# Designing a minibinder for a putative pre-16S rRNA nuclease

The target is a putative pre-16S rRNA nuclease from Gammaproteobacteria.

Target sequence: MTTPTLILALDFGVKKMGMALGNTLTADARPFDILAMDNGQPDWDNLLGIIEQWRIDVVVVGLPLNMDGTDSMLSKRAAKFARRLAHRLGERHLPVQVYMYDERLSSHEARMMAWERGWIKHERDPIDDVSACLLVDGYFNSPELARYVGSYHDNEQKGKD

Starting binder sequence: MTKTEKRIMALAPIIRKLSRKIKKQIDKVIAKAAAGDKKGAEKARKKLKKLLKKHAVHADKFVPAVIKLRDEKANQ

Predicted starting complex, target first:
Amino acid sequence: MTTPTLILALDFGVKKMGMALGNTLTADARPFDILAMDNGQPDWDNLLGIIEQWRIDVVVVGLPLNMDGTDSMLSKRAAKFARRLAHRLGERHLPVQVYMYDERLSSHEARMMAWERGWIKHERDPIDDVSACLLVDGYFNSPELARYVGSYHDNEQKGKD
Amino acid sequence: MTKTEKRIMALAPIIRKLSRKIKKQIDKVIAKAAAGDKKGAEKARKKLKKLLKKHAVHADKFVPAVIKLRDEKANQ
């Protein structure tokens, strides 16, 4: 058999980040972990170590746009985080592709209703990595809608050709 | 099939079945929350947590098996 592609989904947050691990064989994801974030910054050695240890091929970062499709404050920070992640992966020569996925395209309505009812906030810890699972599900259903971020190293090689 | 491939293929359908149950349970939690049924939503959420734990048991075996298969093929 060909080996499955391993996918790590990141539900970016300024104080914590939910993580889910998915694969192309089962076409699903499982909750993996919730990382502490310091004003939108992870322990980079820890995050990059997880990506390397679990041999992640693809990282998908959620893009939390406003309902009208405009950038929110959080979406701008998520995009900056994704670019920084791609750069650091490139510095370590890890052949990991980084994408962003519009969270409105993955179970968006369901998450909005849960937020409006308040129950997600009271049960955040398990829900945060479940939210990352929904992001993987959206990516699998409509991967052509993902926005490629890439790594600095990968982009440099493409530019030289 | 190799022993590692057989292990992966045995785990995959179990994981897929649990994943389908989890997706349905998420929908149930959301539907009860939308209907204003706070007690029903909380009960459905607790059931979702149990399903996620069951899924994790099998998924925690699956990912290392995929990594092992990659190592085996890299050495061929």

All structures and binding outcomes described here are computed predictions, not measurements.

## The target's N-terminal region and central strands

Round 1 mutates A to Q at position 12, and the result scores below the starting design. The alanine, in the binder's first helix, rests against target L25. The mutant cannot be placed reliably on the target, so one can only infer that glutamine is too long or too polar for this spot. The start remains the parent sequence, the best design so far.

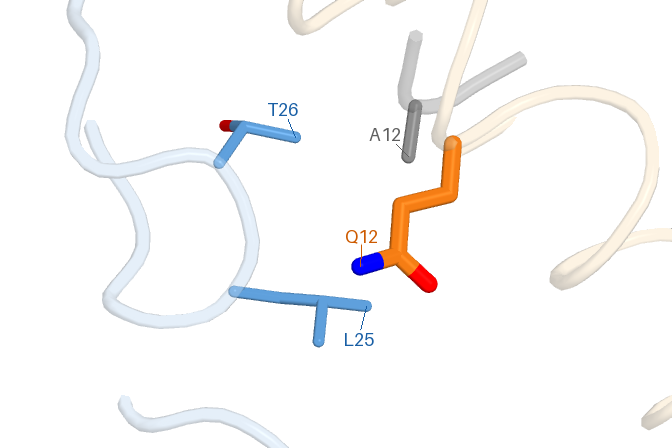
A to Q at position 12 near target L25 and T26, with the old side chain gray, the new one orange and target residues blue. Only one of the repeated predictions is pictured each time, with dashes for its possible hydrogen bonds; the description keeps to bonds found in a majority of the models.

Round 2 combines L to A at position 48 with R to E at position 70. It scores below the parent sequence and is dropped. Binder L48 has no consistent target contact, but R70 touches target T3 and L6, hydrogen-bonds to the backbone of P4 and R55, and forms a salt bridge with D57. The mutant's placement is uncertain. Glutamate could repel D57, though losing the leucine might also weaken the binder's fold.

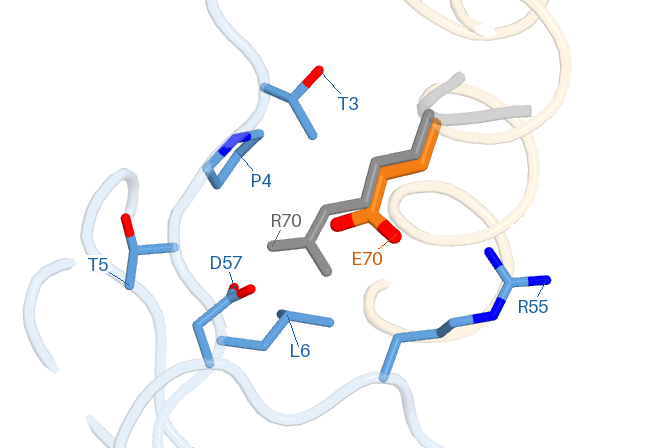
R to E at position 70, with target T3, P4, L6, R55 and D57.

In round 3, E to S at position 42 and F to D at position 62 together score below the parent sequence, which stays. Binder E42 sits near the like-charged target E123, while F62 lies against N23, L25 and T26. No dependable model of the complex emerges. Putting a charge in place of a ring beside L25 is a plausible cost, but the two mutations are not separated.

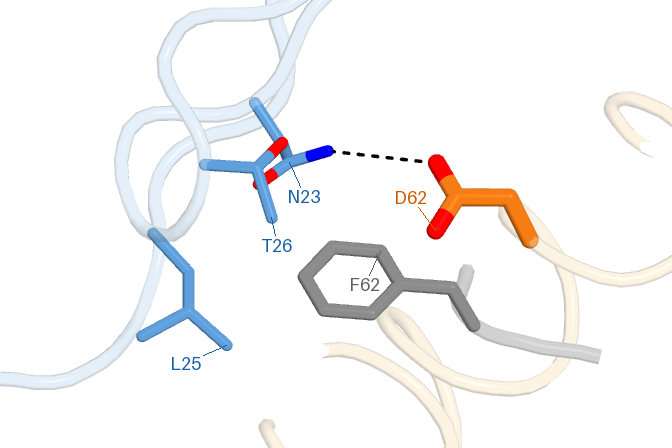
F to D at position 62, with target N23, L25 and T26.

## The target's 111–137 region and the patches flanking it

Round 4 tries R to F at position 45, which scores above the parent sequence and replaces it. The arginine, in the second helix, forms a salt bridge with target E123. Phenylalanine gives that up and leans on target P126, while binder I26 picks up target L134. Aromatic rings sit well against proline, and this loop seems to prefer a neutral partner to a long, positive one.

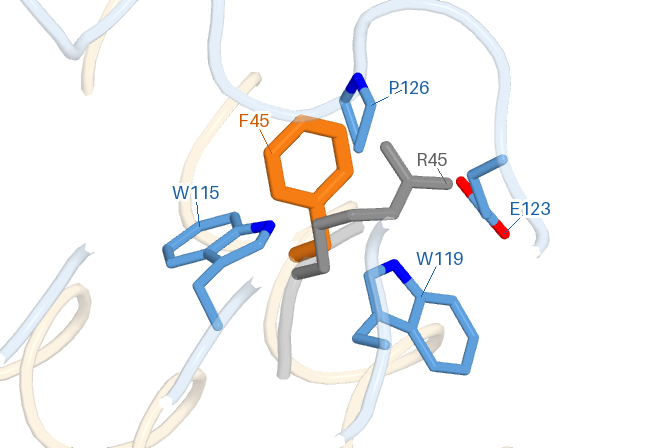
R to F at position 45, with target W115, W119, E123 and P126.

Round 5 pairs I to A at position 8 with D to H at position 60, and scores far below the parent sequence. Binder I8 touches target M1, and D60 makes a salt bridge with target R30. Alanine offers less hydrophobic surface and histidine lacks the negative charge, so either could matter. The mutant has no trustworthy placement, and neither mutation is kept.

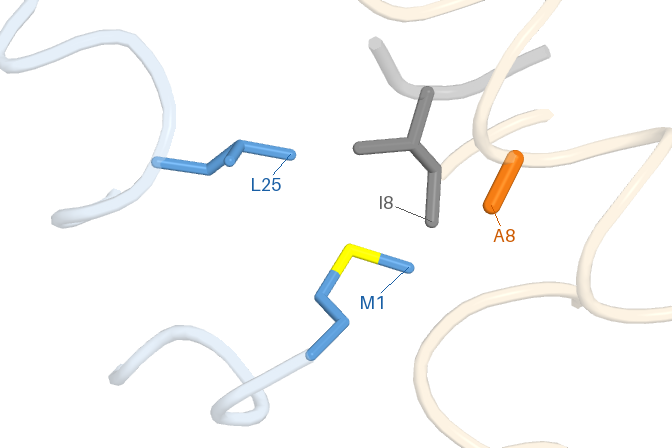
I to A at position 8, with target M1 and L25.

Round 6 changes I to F at position 30. This scores below the parent sequence and is set aside. Isoleucine contacts target R111 and W115, whereas phenylalanine reaches A110, R111 and L134. Losing W115 may be the cost in this background, but the contacts do not settle it.

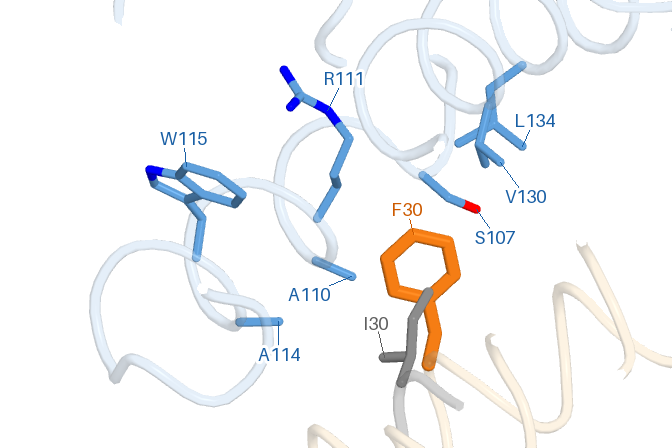
I to F at position 30, with target A110, R111, W115 and L134.

With I to R at position 26 and F to N at position 45, round 7 scores about level with the parent sequence, so nothing is carried forward. Binder R26 keeps the isoleucine's contact with target L134 and adds a salt bridge to D137. At position 45, asparagine touches target W119 instead of P126. A gain may be offsetting a loss, or both mutations may be neutral.

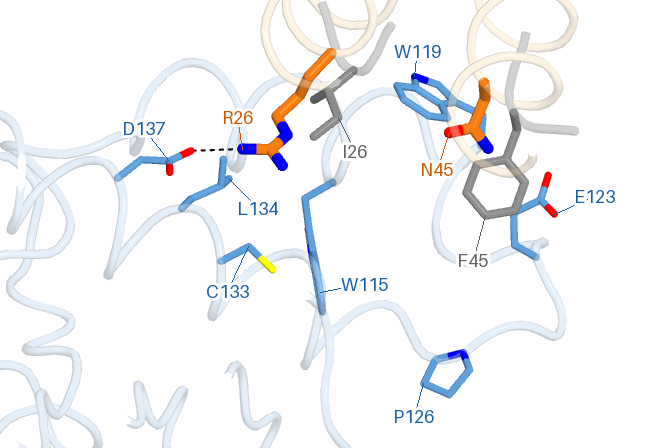
I to R at position 26 and F to N at position 45, with target W119, P126, L134 and D137.

Round 8, F to K at position 45, scores below the parent sequence, and phenylalanine stays. Lysine leaves target P126 and finds no lasting partner. Binder I26 also loses target L134, and binder I30 loses R111. Together with the original arginine, this suggests that a long, positively charged side chain suits the position poorly.

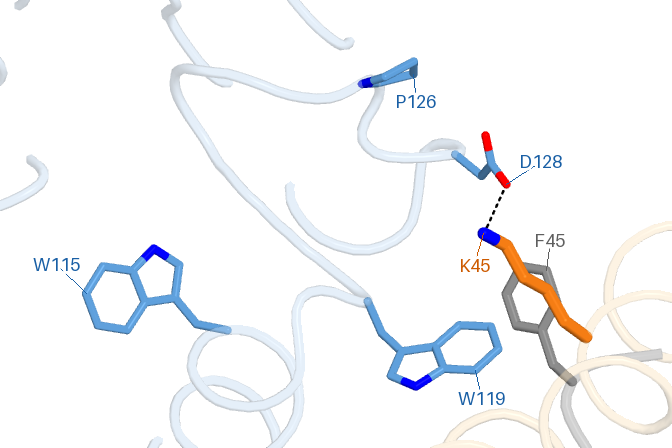
F to K at position 45, with target W115, W119, P126 and D128.

Round 9 makes a small chemical change, F to Y at position 62. It scores far below the parent sequence and is discarded. The phenylalanine nestles against target N23, L25 and T26, and the tyrosine version cannot be positioned with any certainty. The site may have neither room nor a partner for the hydroxyl, which also fits the drop in the design carrying aspartate here.

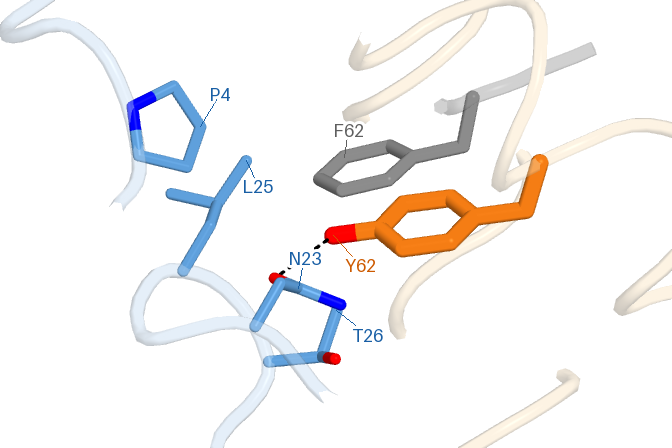
F to Y at position 62, with target P4, N23, L25 and T26.

## Around target W54, R55 and R30

In round 10, M to L at position 9 comes with I to N at position 67. The pair scores above the parent sequence and is carried forward. Leucine touches target M1 just as methionine does. Isoleucine lies against target W54 and R55, while asparagine keeps R55 and hydrogen-bonds to the W54 backbone. Binder R70 also settles against target R55, although I26 loses target L134 and K38 approaches the like-charged target K121. The new hydrogen bond is an appealing explanation, but it is not tested alone.

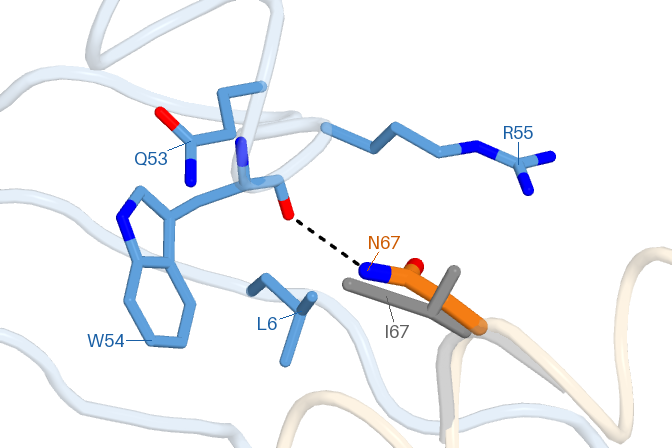
I to N at position 67, with target L6, W54 and R55.

Round 11 swaps H to K at position 55 and scores far below the parent sequence, which is retained. The histidine hydrogen-bonds to target D28 and rests against R30. The mutant gives no reliable arrangement to inspect. Lysine might look like a good partner for D28, but it probably cannot copy the ring's geometry and would bring a positive charge close to R30.

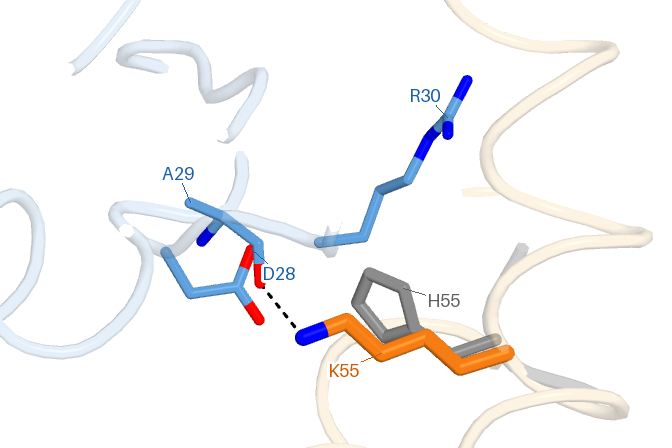
H to K at position 55, with target D28, A29 and R30.

Round 12 introduces A to D at position 59 and R to K at position 70. Scoring above the parent sequence, this design takes its place. Aspartate keeps the alanine's contact with target R30 and adds a salt bridge. Lysine preserves the salt bridge to target D57 and the hydrogen bond to the R55 backbone, while giving up the L6 contact and the arginine's close approach to R55's positive charge. Binder K38 also moves away from target K121. Better charge matching at either mutated site could explain the gain.

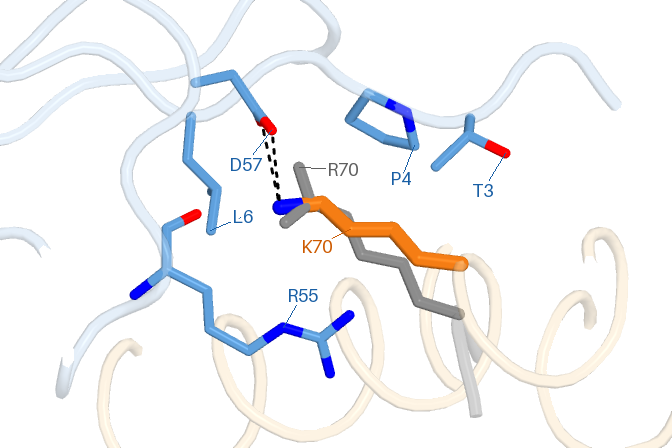
R to K at position 70, with target T3, L6, R55 and D57.

## From target P31 to the W115 helix and the N-terminus

Round 13 tests L to W at position 52, which scores above the parent sequence and is kept. Leucine touches only target P31, whereas tryptophan spans P31, D129, V130 and C133, bridging a strand and a helix. The design improves even though the salt bridge from binder K23 to target D137 is lost, along with contacts from binder I26 and A33. The larger ring probably fills a surface that leucine leaves partly uncovered.

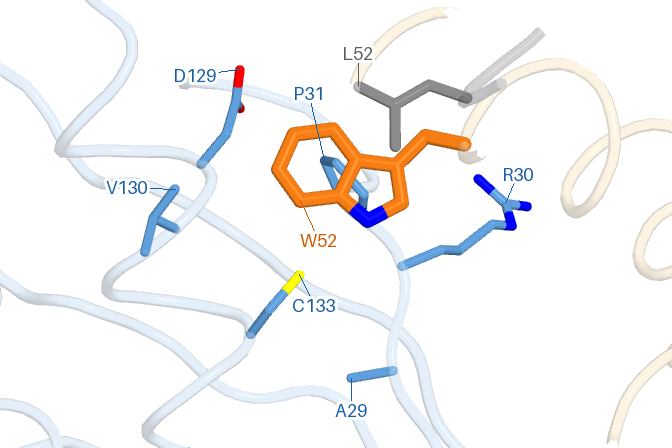
L to W at position 52, with target P31, D129, V130 and C133.

For round 14, the mutations are K to Y at position 23 and F to H at position 45. They score about the same as the parent sequence and are not adopted. Tyrosine trades the lysine's hydrogen bond to the target A27 backbone for one to A29, and touches D28 and D137. Histidine keeps target P126 and loses V130, while adding hydrogen bonds to the P126 backbone and D129. Extra hydrogen bonds need not pay off, since polar groups must shed water to form them.

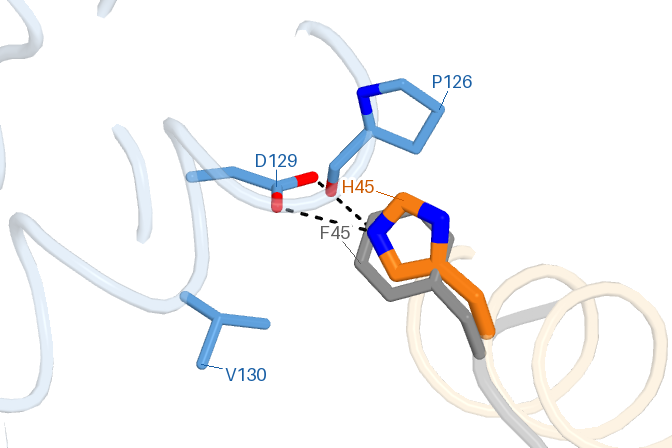
F to H at position 45, with target P126, D129 and V130.

Round 15 revisits I to F at position 30, now alongside K to R at position 49. The combination scores above the parent sequence and succeeds it. Isoleucine only grazes target M113 and L134 at this stage, while phenylalanine engages R111, W115 and L134. Lysine has no regular partner, but arginine forms a salt bridge with target D129 and hydrogen-bonds to the P126 backbone. Nearby, binder F45 shifts from P126 to target W115 and D125, and binder W52 lets go of D129. Since F30 alone scores below its parent sequence in round 6, the gain may come from R49, or from a changed background in which the ring reaches W115.

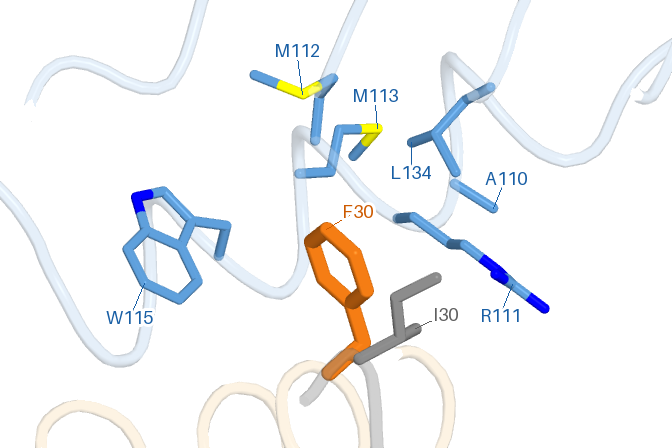
I to F at position 30, with target R111, M113, W115 and L134.

Round 16, E to V at position 42, scores roughly even with the parent sequence, so glutamate stays. It lies against target W119, while valine only brushes E123. That W119 contact apparently contributes little.

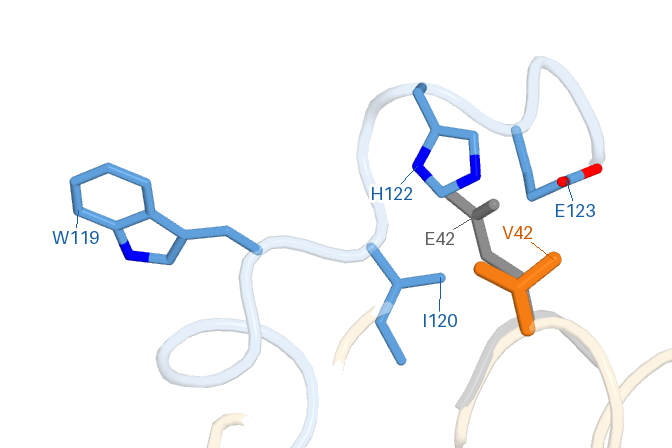
E to V at position 42, with target W119, H122 and E123.

Round 17 brings E to L at position 5 together with A to V at position 34. It scores below the parent sequence and is not kept. Valine makes fuller contact with target A114 than alanine does. Leucine still touches target M1 but loses the glutamate's hydrogen bond to its backbone, and binder I8, L9 and L69 all lose M1 as well. That bond may hold the target's N-terminus in place, though valine could also be nudging the binder.

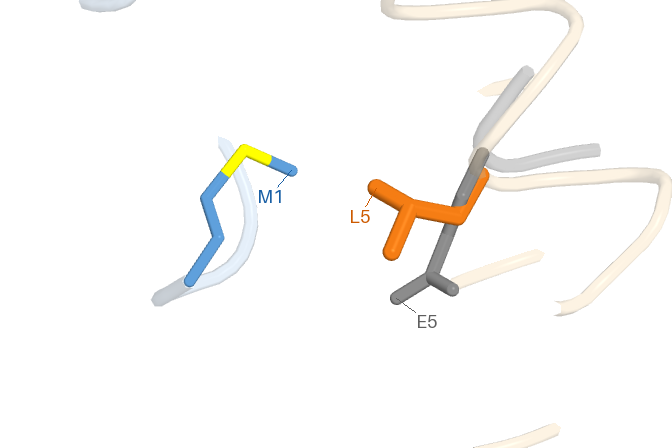
E to L at position 5, with target M1.

## The interface as a whole

The best design comes from round 15. It scores far above the start, and its interface is predicted with confidence. It carries the mutated residues L9, F30, F45, R49, W52, D59, N67 and K70.

Final binder sequence: MTKTEKRILALAPIIRKLSRKIKKQIDKVFAKAAAGDKKGAEKAFKKLRKLWKKHAVHDDKFVPAVNKLKDEKANQ

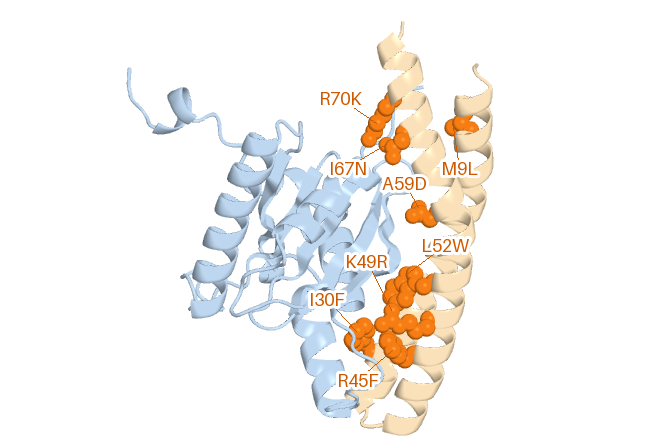
The final complex, with the target pale blue, the binder pale orange and side chains that differ from the start as orange spheres.

The predictions favor aromatic side chains against the target's helices and neighboring loop. Binder W52 covers target P31, V130 and C133, and F45 meets W115, I127 and V130. These two have the clearest support, since each improves the design as a single mutation. Neutral polar residues at position 45 hold level in paired mutations, but lysine and arginine are disfavored. Binder F30, against target R111, W115 and L134, appears in an improved design only alongside R49.

Around these rings, the favored designs match the target's charges. Binder D59 and D60 face target R30, D27 faces R111 and D71 faces R55, while binder R49 and K70 meet target D129 and D57. Binder N67 and E5 supply hydrogen bonds to the target backbone at W54 and M1. Much of this evidence comes from paired mutations or the model alone, so individual contributions are uncertain.

Finally, the predictions favor keeping the close fits: a small alanine at position 12 beside target L25, histidine at position 55 between D28 and R30, and phenylalanine at position 62 against N23 and L25. The mutations to avoid are glutamine at 12 and especially lysine at 55 or tyrosine at 62, with more tentative warnings against removing the acid at 60 or reversing the charge at 70.